# Antibody Fv edits against a ParB-like nuclease domain-containing protein

The target is a ParB-like nuclease domain-containing protein from Thermoactinomyces sp. DSM 45892, possibly a single domain of it.

Target sequence: MSTKSVVMIELDRIQIPYELAESKPREEKLERIRQHIQKSGELDEYIVVHQESLTLVDGYIRYLVARELGFTFVPVRWGNLREFGLYR

Starting Fv: VH: EVQLQESGPGLVQPSQSLSITCTVSGFDLSYAFIHWVRQSPGKGLEWLGVIVMGDDTDYNAAFISRLSISKDNSKSQVFFKMNSLQTNDTAIYFCVRQTFPPIIVLYWGQGTLVTVSA VL: DVLMTQTPLSLPVSLGDQASISCRSSQTVIKSKGNYYLEWYLQKPGQSPKLLIYKASNRESGVPDRFSGSGSGTDFTLKISRVEAADLGVYYCFQINNLSLTFGGGTKLEIK

Structure prediction before any mutation:
Amino acid sequence: MSTKSVVMIELDRIQIPYELAESKPREEKLERIRQHIQKSGELDEYIVVHQESLTLVDGYIRYLVARELGFTFVPVRWGNLREFGLYR
Amino acid sequence: EVQLQESGPGLVQPSQSLSITCTVSGFDLSYAFIHWVRQSPGKGLEWLGVIVMGDDTDYNAAFISRLSISKDNSKSQVFFKMNSLQTNDTAIYFCVRQTFPPIIVLYWGQGTLVTVSA
Amino acid sequence: DVLMTQTPLSLPVSLGDQASISCRSSQTVIKSKGNYYLEWYLQKPGQSPKLLIYKASNRESGVPDRFSGSGSGTDFTLKISRVEAADLGVYYCFQINNLSLTFGGGTKLEIK
């Protein structure tokens, strides 16, 4: 049982809540994050995932951009579903 | 261009502490994963620990009681401290930057030799 | 903990020989989308390790095609079809396990 605060997870294992999957993130935020990752090769914040269900808690825009850019594994932080907003 | 350079004491006496500074350039340390790895004649390459975004750390269980990794993003420096050195801690110590997939690439410093001798 | 065992530890060759290096992991190497995330590095004397092979069988840019990687599950092989002087050094297999880096014990490729 992992007690680590950060772990590498295959991007395809992350479960996307229905509400997020139906949302339309703003293109401005997508482009800002895309430019950061393209320039640096790195995420600027962790994607936050609920440990037991592998459900995305935070960082949906970073998730979308990482998928677009071909990432297979990403660093994630464990989080509680009630502690984080869905649109970061 | 990505660069990492270790600066250490060279010679350390048994039971003393080791401090090594890794100075980096060509990338933003605040987002980076920086590992410490040592290389010795008897054991080859040994992973010691890592510092990641937000100063979170993870350590090899064999070293966790005597190892501390920290950083100063504004100075582009990572700090390695290991206590209670013995002669079998003689090794070349590297700081290593890890990139994210789709290809995991390791960028190595040149290494700094640390000799533990009375 | 995951252990990786390389064989042989020392591999003396003549220039032009074929060389074969084995790496065995105590646990199945992480696989994603059909790819095993196992890498091979060459460390020449006085230098840091340099990437040769990623995802078990893909050559890094600039690596000659006489290097080939293969394997699956727990067993992986690096082959060099015709050894040149520039190939001498210590070869390491490598995998990442969560946040940790795991290296094989190394194989020294050297002239007889």

The site spans the N-terminal segment from K4 to D12, the helix and loop from H36 to Y46, and the stretch from F71 to P75. Target residues have no prefix, while binder residues carry H: (heavy) or L: (light), numbered sequentially along each chain. All structures and outcomes are computed predictions, not measurements. Each design is compared with the parent, the best design up to that point.

## L:S32→H

With L:S32→H in place, the target is predicted to be engaged less well. In CDR-L1, the serine hydrogen-bonds to E10 and lies against E10 and F73. The histidine variant yields no reliable pose, so crowding by its ring is only a possible cause. The serine stays.

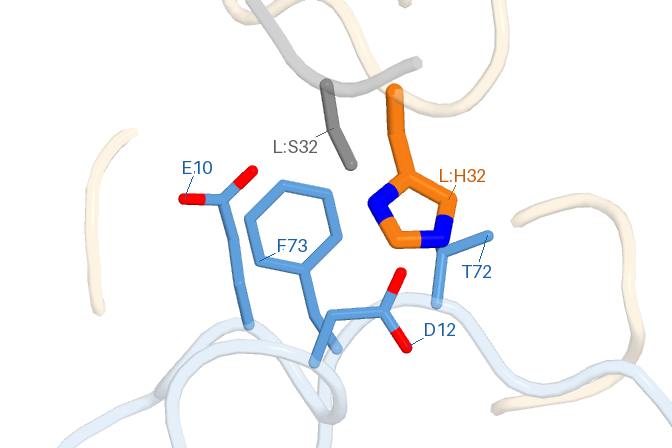
L:S32→H near E10, D12, T72 and F73, with the old side chain gray, the new one orange and target residues blue. Each close-up shows one of several predicted models, with close polar atoms joined by dashes; the description keeps to bonds found in a majority of the models.

## H:Y31→N

Carrying H:Y31→N, the binder is expected to bind less readily. The CDR-H1 tyrosine rests on H36, E42 and D44, a spread that a short amide probably cannot cover. The variant cannot be placed with confidence and is dropped.

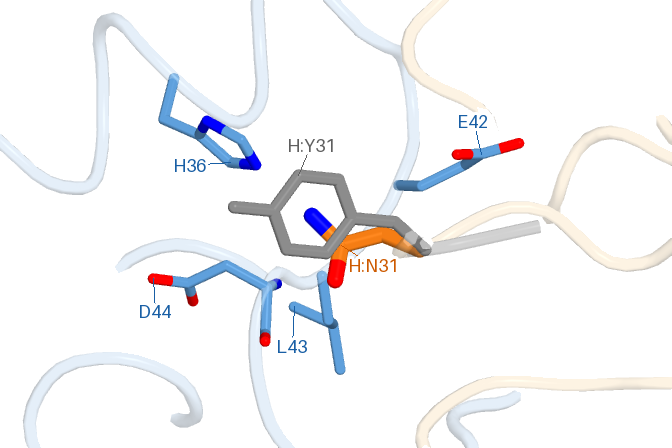
H:Y31→N near H36, E42, L43 and D44.

## H:P101→Y

H:P101→Y is expected to strengthen the complex greatly. The CDR-H3 proline only grazes F71 and T72, whereas tyrosine packs against I37, G41, L69 and F71. Elsewhere, H:D56 gains a hydrogen bond to S5. Covering this largely hydrophobic patch with a ring likely explains the gain, and the design becomes the parent.

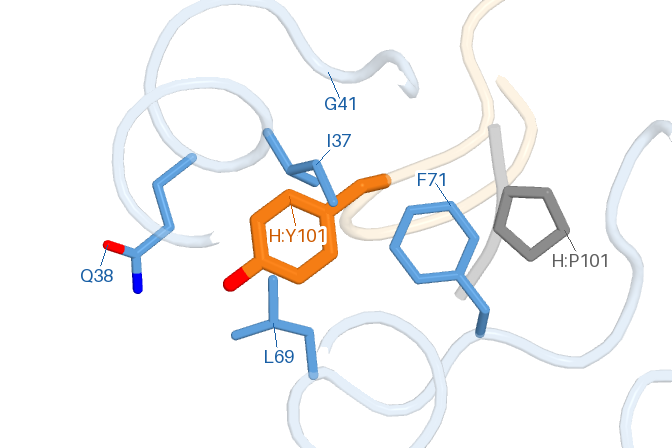
H:P101→Y near I37, Q38, G41, L69 and F71, with the old binder overlaid on the new pose.

## H:D58→S

The H:D58→S variant is judged equivalent to the parent in predicted binding. In CDR-H2, packing and a salt bridge with K4 give way to a hydrogen bond to the same lysine. A neutral polar partner apparently suffices, but the parent is unchanged.

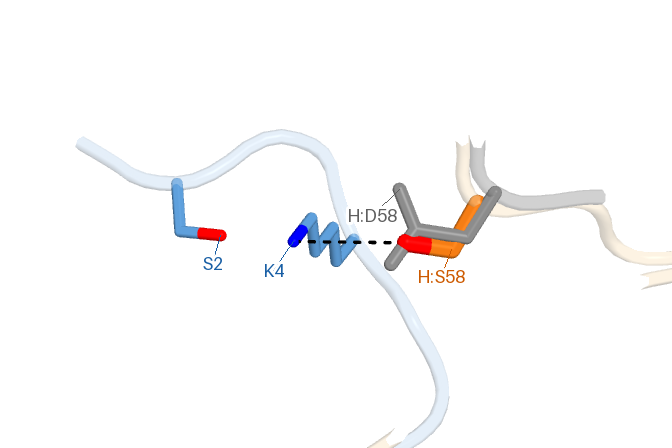
H:D58→S near S2 and K4.

## L:S32→R

With L:S32→R, modelled engagement is far worse. Arginine replaces the serine's hydrogen bond to E10 with a salt bridge and packs on E10 and T72, but H:F100 loses contact with P75. Together with the histidine result, this suggests that a large side chain disturbs the fit even when its charge is complementary. The edit is discarded.

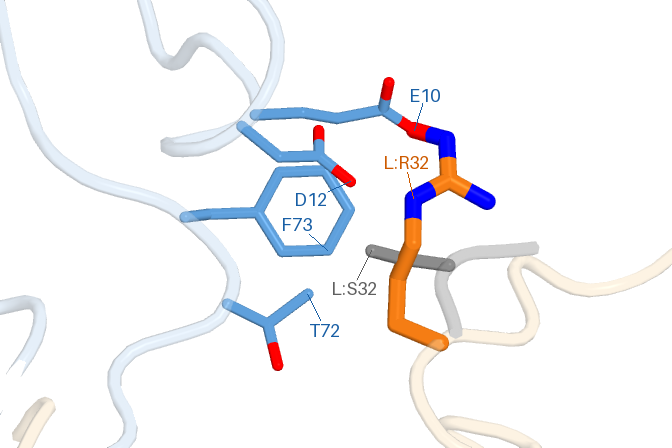
L:S32→R near E10, D12, T72 and F73.

## H:Y101→W

After H:Y101→W, the binder is predicted to bind about as before. Tryptophan keeps the tyrosine's contacts, reaches Q38 and hydrogen-bonds to the L69 backbone. The patch seems adequately covered by either aromatic, and tyrosine is retained.

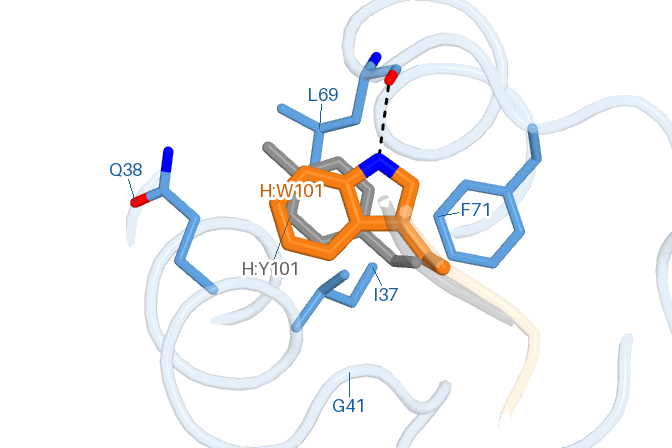
H:Y101→W near I37, Q38, G41, L69 and F71.

## L:I30→F

L:I30→F is expected to weaken the complex and is not kept. The CDR-L1 isoleucine packs on F73, and phenylalanine extends this to E10 and T72, while the distant salt bridge between H:D58 and K4 disappears. The binder may shift slightly, but the contacts do not clearly explain the outcome.

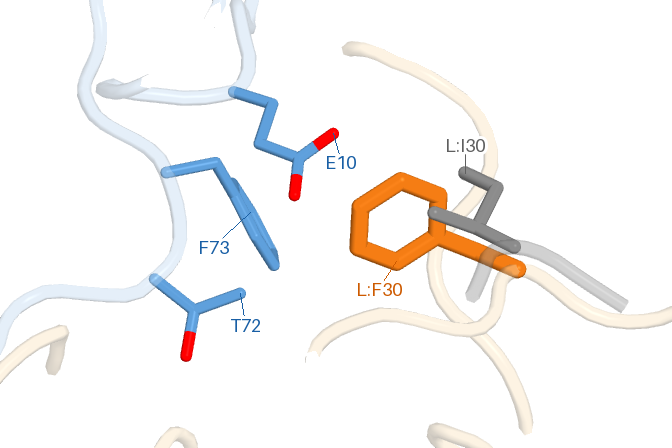
L:I30→F near E10, T72 and F73.

## H:M53→D

Predicted binding of the H:M53→D variant is judged far worse. The CDR-H2 methionine lies along D44, E45 and Y46, with a backbone hydrogen bond to Y46. No dependable pose emerges for aspartate, which plausibly gives up that packing and is repelled by the two acidic residues. Methionine stays.

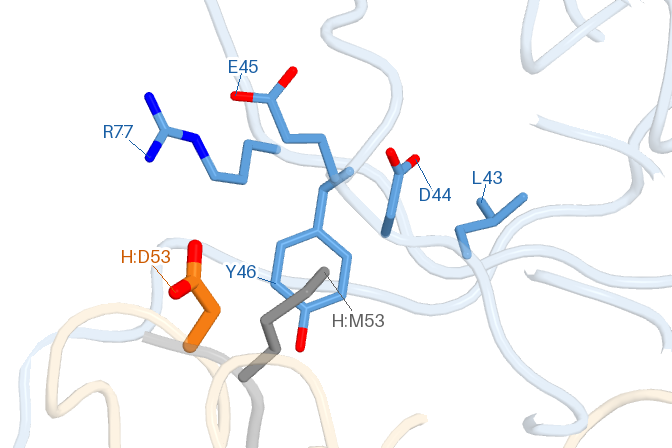
H:M53→D near L43, D44, E45, Y46 and R77.

## H:Y59→Q

With H:Y59→Q, the target is engaged about equally well in the model. Neither residue at this CDR-H2 position makes a lasting target contact, consistent with a neutral result, although L:S32 gains packing on T72. The parent stands.

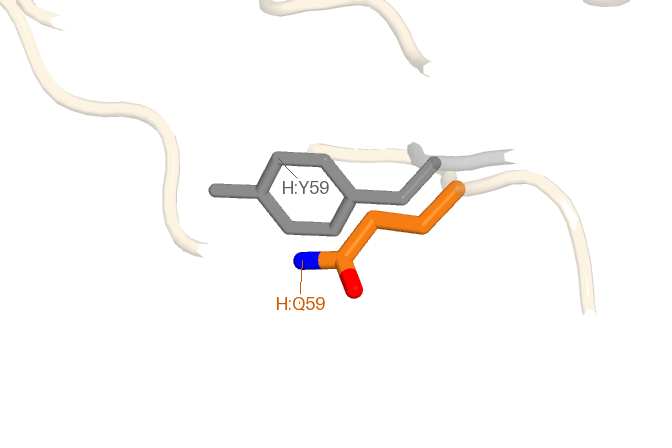
H:Y59→Q, with no target residue close enough to show.

## H:R97→Y

Given H:R97→Y, the binder is expected to bind less readily. The CDR-H3 arginine forms a salt bridge with E42 and a hydrogen bond to the S40 backbone. Tyrosine offers only a hydrogen bond to E42, and new packing of L:S32 on E10 evidently does not compensate. The charge pair probably matters, and arginine is retained.

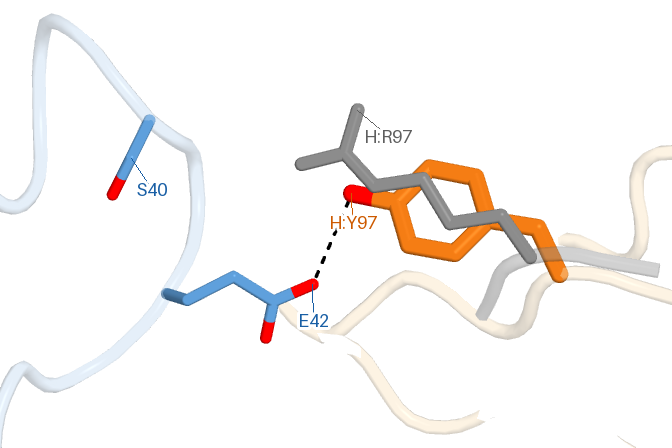
H:R97→Y near S40 and E42.

## L:K31→D

L:K31→D is expected to strengthen the complex. The CDR-L1 lysine has no persistent contact, whereas aspartate packs on T72 and F73. L:V29 takes over from L:I30 against F73, and L:S32 gains a backbone hydrogen bond to E10 and a hydrogen bond to D12. The aspartate forms no salt bridge, so the benefit probably comes from reseating the loop. This design becomes the parent.

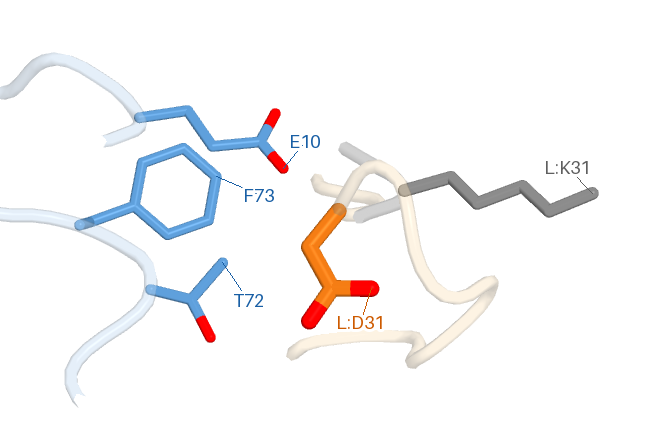
L:K31→D near E10, T72 and F73.

## L:I30→V

The L:I30→V variant is judged comparable in predicted binding and is not adopted. In this parent, isoleucine merely brushes F73, as does valine, so shortening it likely costs little. H:D56 loses its packing on V6 without evident penalty.

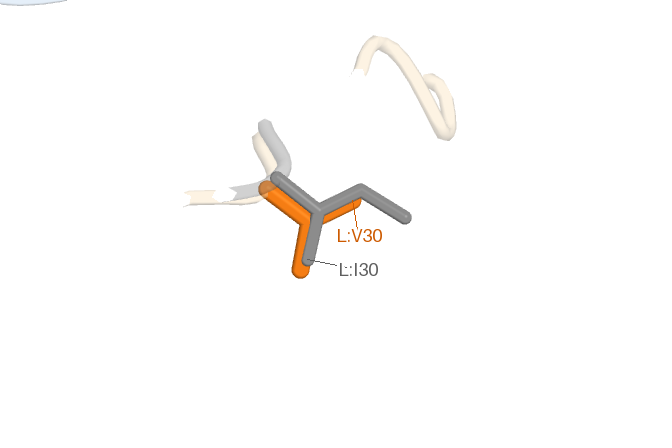
L:I30→V, with no target residue close enough to show.

## H:V52→I

With H:V52→I, predicted engagement is worse. The CDR-H2 valine scarcely meets V6 and Y46, while isoleucine packs on both and H:D56 loses V6. That same loss is tolerated with L:I30→V, so limited room for the extra carbon is a likelier cause. Valine stays.

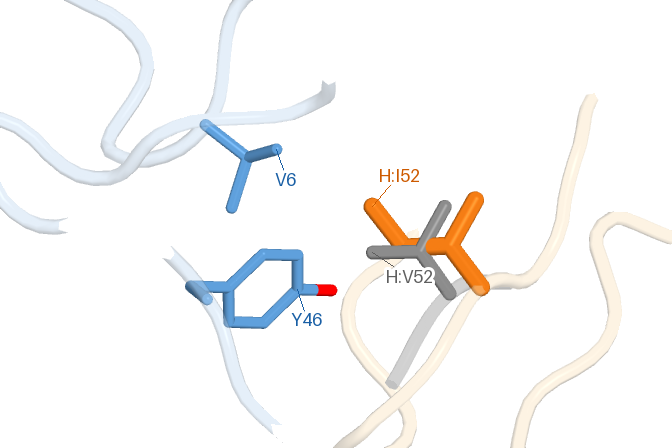
H:V52→I near V6 and Y46.

## L:L99→E

Bearing L:L99→E, the binder is predicted to bind far less readily. The CDR-L3 leucine makes a hydrophobic contact with V6. The glutamate variant has no trustworthy pose, possibly because a charge is costly to bury against valine. The edit is dropped.

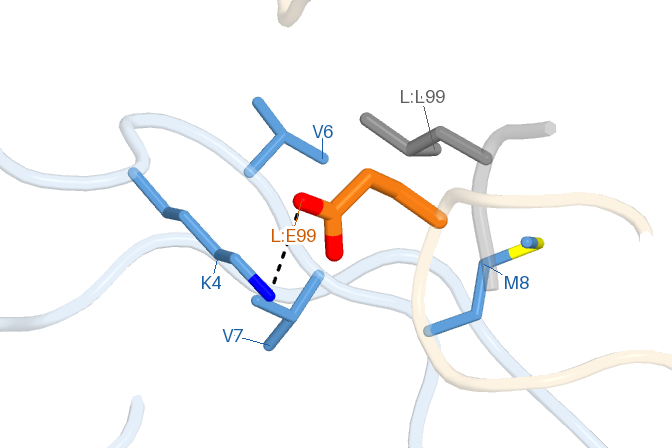
L:L99→E near K4, V6, V7 and M8.

## H:V52→W

H:V52→W is expected to weaken the complex greatly. The valine's light contact with V6 and Y46 gives way to an uncertain pose. The penalty grows from isoleucine to tryptophan, which supports the inference that space is tight. The parent is unchanged.

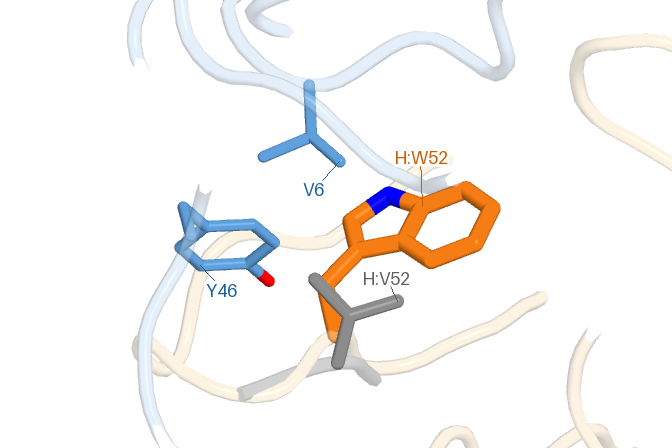
H:V52→W near V6 and Y46, with the variant overlaid on the earlier design's pose.

## H:D56→Y

The H:D56→Y variant is judged worse in predicted binding. The CDR-H2 aspartate hydrogen-bonds to S5, packs on V6 and forms a salt bridge with R77. Tyrosine lies against S5, V6 and Y46 but makes neither polar interaction, and these appear to be worth more than the added packing. Aspartate stays.

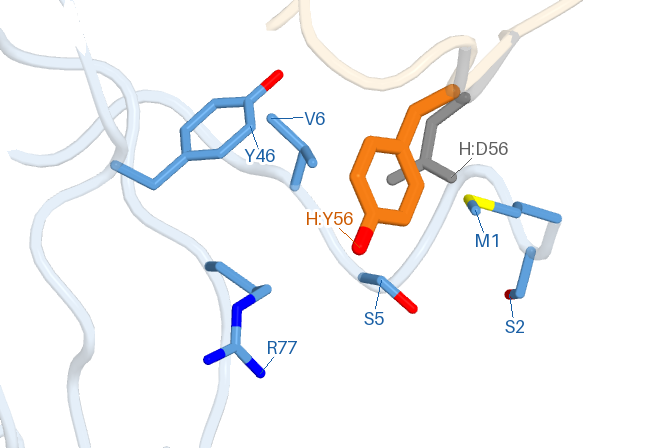
H:D56→Y near M1, S2, S5, V6, Y46 and R77.

## L:I30→W

With L:I30→W, modelled engagement matches the parent's, and the edit is not kept. Tryptophan, like isoleucine, only skims F73. Phenylalanine's penalty arose before L:K31→D, so this tolerance may reflect the position's move to the edge of the interface.

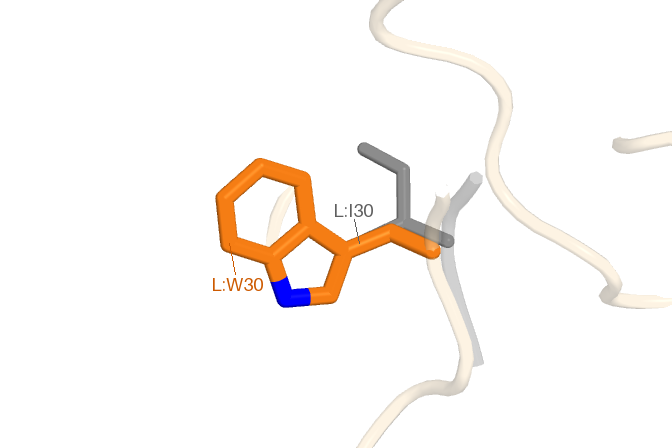
L:I30→W, with no target residue close enough to show.

## Final design

The best design is H:P101→Y/L:K31→D. Its interface is confidently modelled, and its predicted binding is far better than that of the starting Fv.

Final Fv: VH: EVQLQESGPGLVQPSQSLSITCTVSGFDLSYAFIHWVRQSPGKGLEWLGVIVMGDDTDYNAAFISRLSISKDNSKSQVFFKMNSLQTNDTAIYFCVRQTFYPIIVLYWGQGTLVTVSA VL: DVLMTQTPLSLPVSLGDQASISCRSSQTVIDSKGNYYLEWYLQKPGQSPKLLIYKASNRESGVPDRFSGSGSGTDFTLKISRVEAADLGVYYCFQINNLSLTFGGGTKLEIK

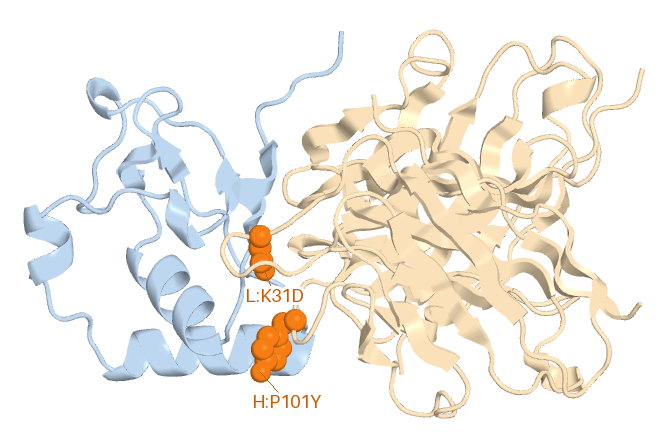
The final complex, with the target pale blue, the binder pale orange and the side chains that differ from the start as orange spheres.

## What the target favors

The predictions favor an aromatic at H:101, tyrosine or tryptophan, over I37, L69 and F71. Beside it, the unedited H:F100 covers M8, F71 and P75. They also favor broad or hydrophobic side chains at H:Y31 against H36, E42 and D44, at H:M53 along D44 to Y46, and at L:L99 on V6.

The preferred charge pairs are H:R97 with E42 and H:D56 with R77, while K4 accepts aspartate or serine at H:58. In CDR-L1, aspartate at L:31 and a small serine at L:32 suit the surface formed by E10, D12, T72 and F73. With that aspartate present, L:30 tolerates both valine and tryptophan.

The predictions disfavor acidic residues at H:53 and L:99, added bulk at H:52 and L:32, asparagine at H:31, and trading the charges at H:56 or H:97 for tyrosine. Additional contacts alone do not reliably improve predicted binding.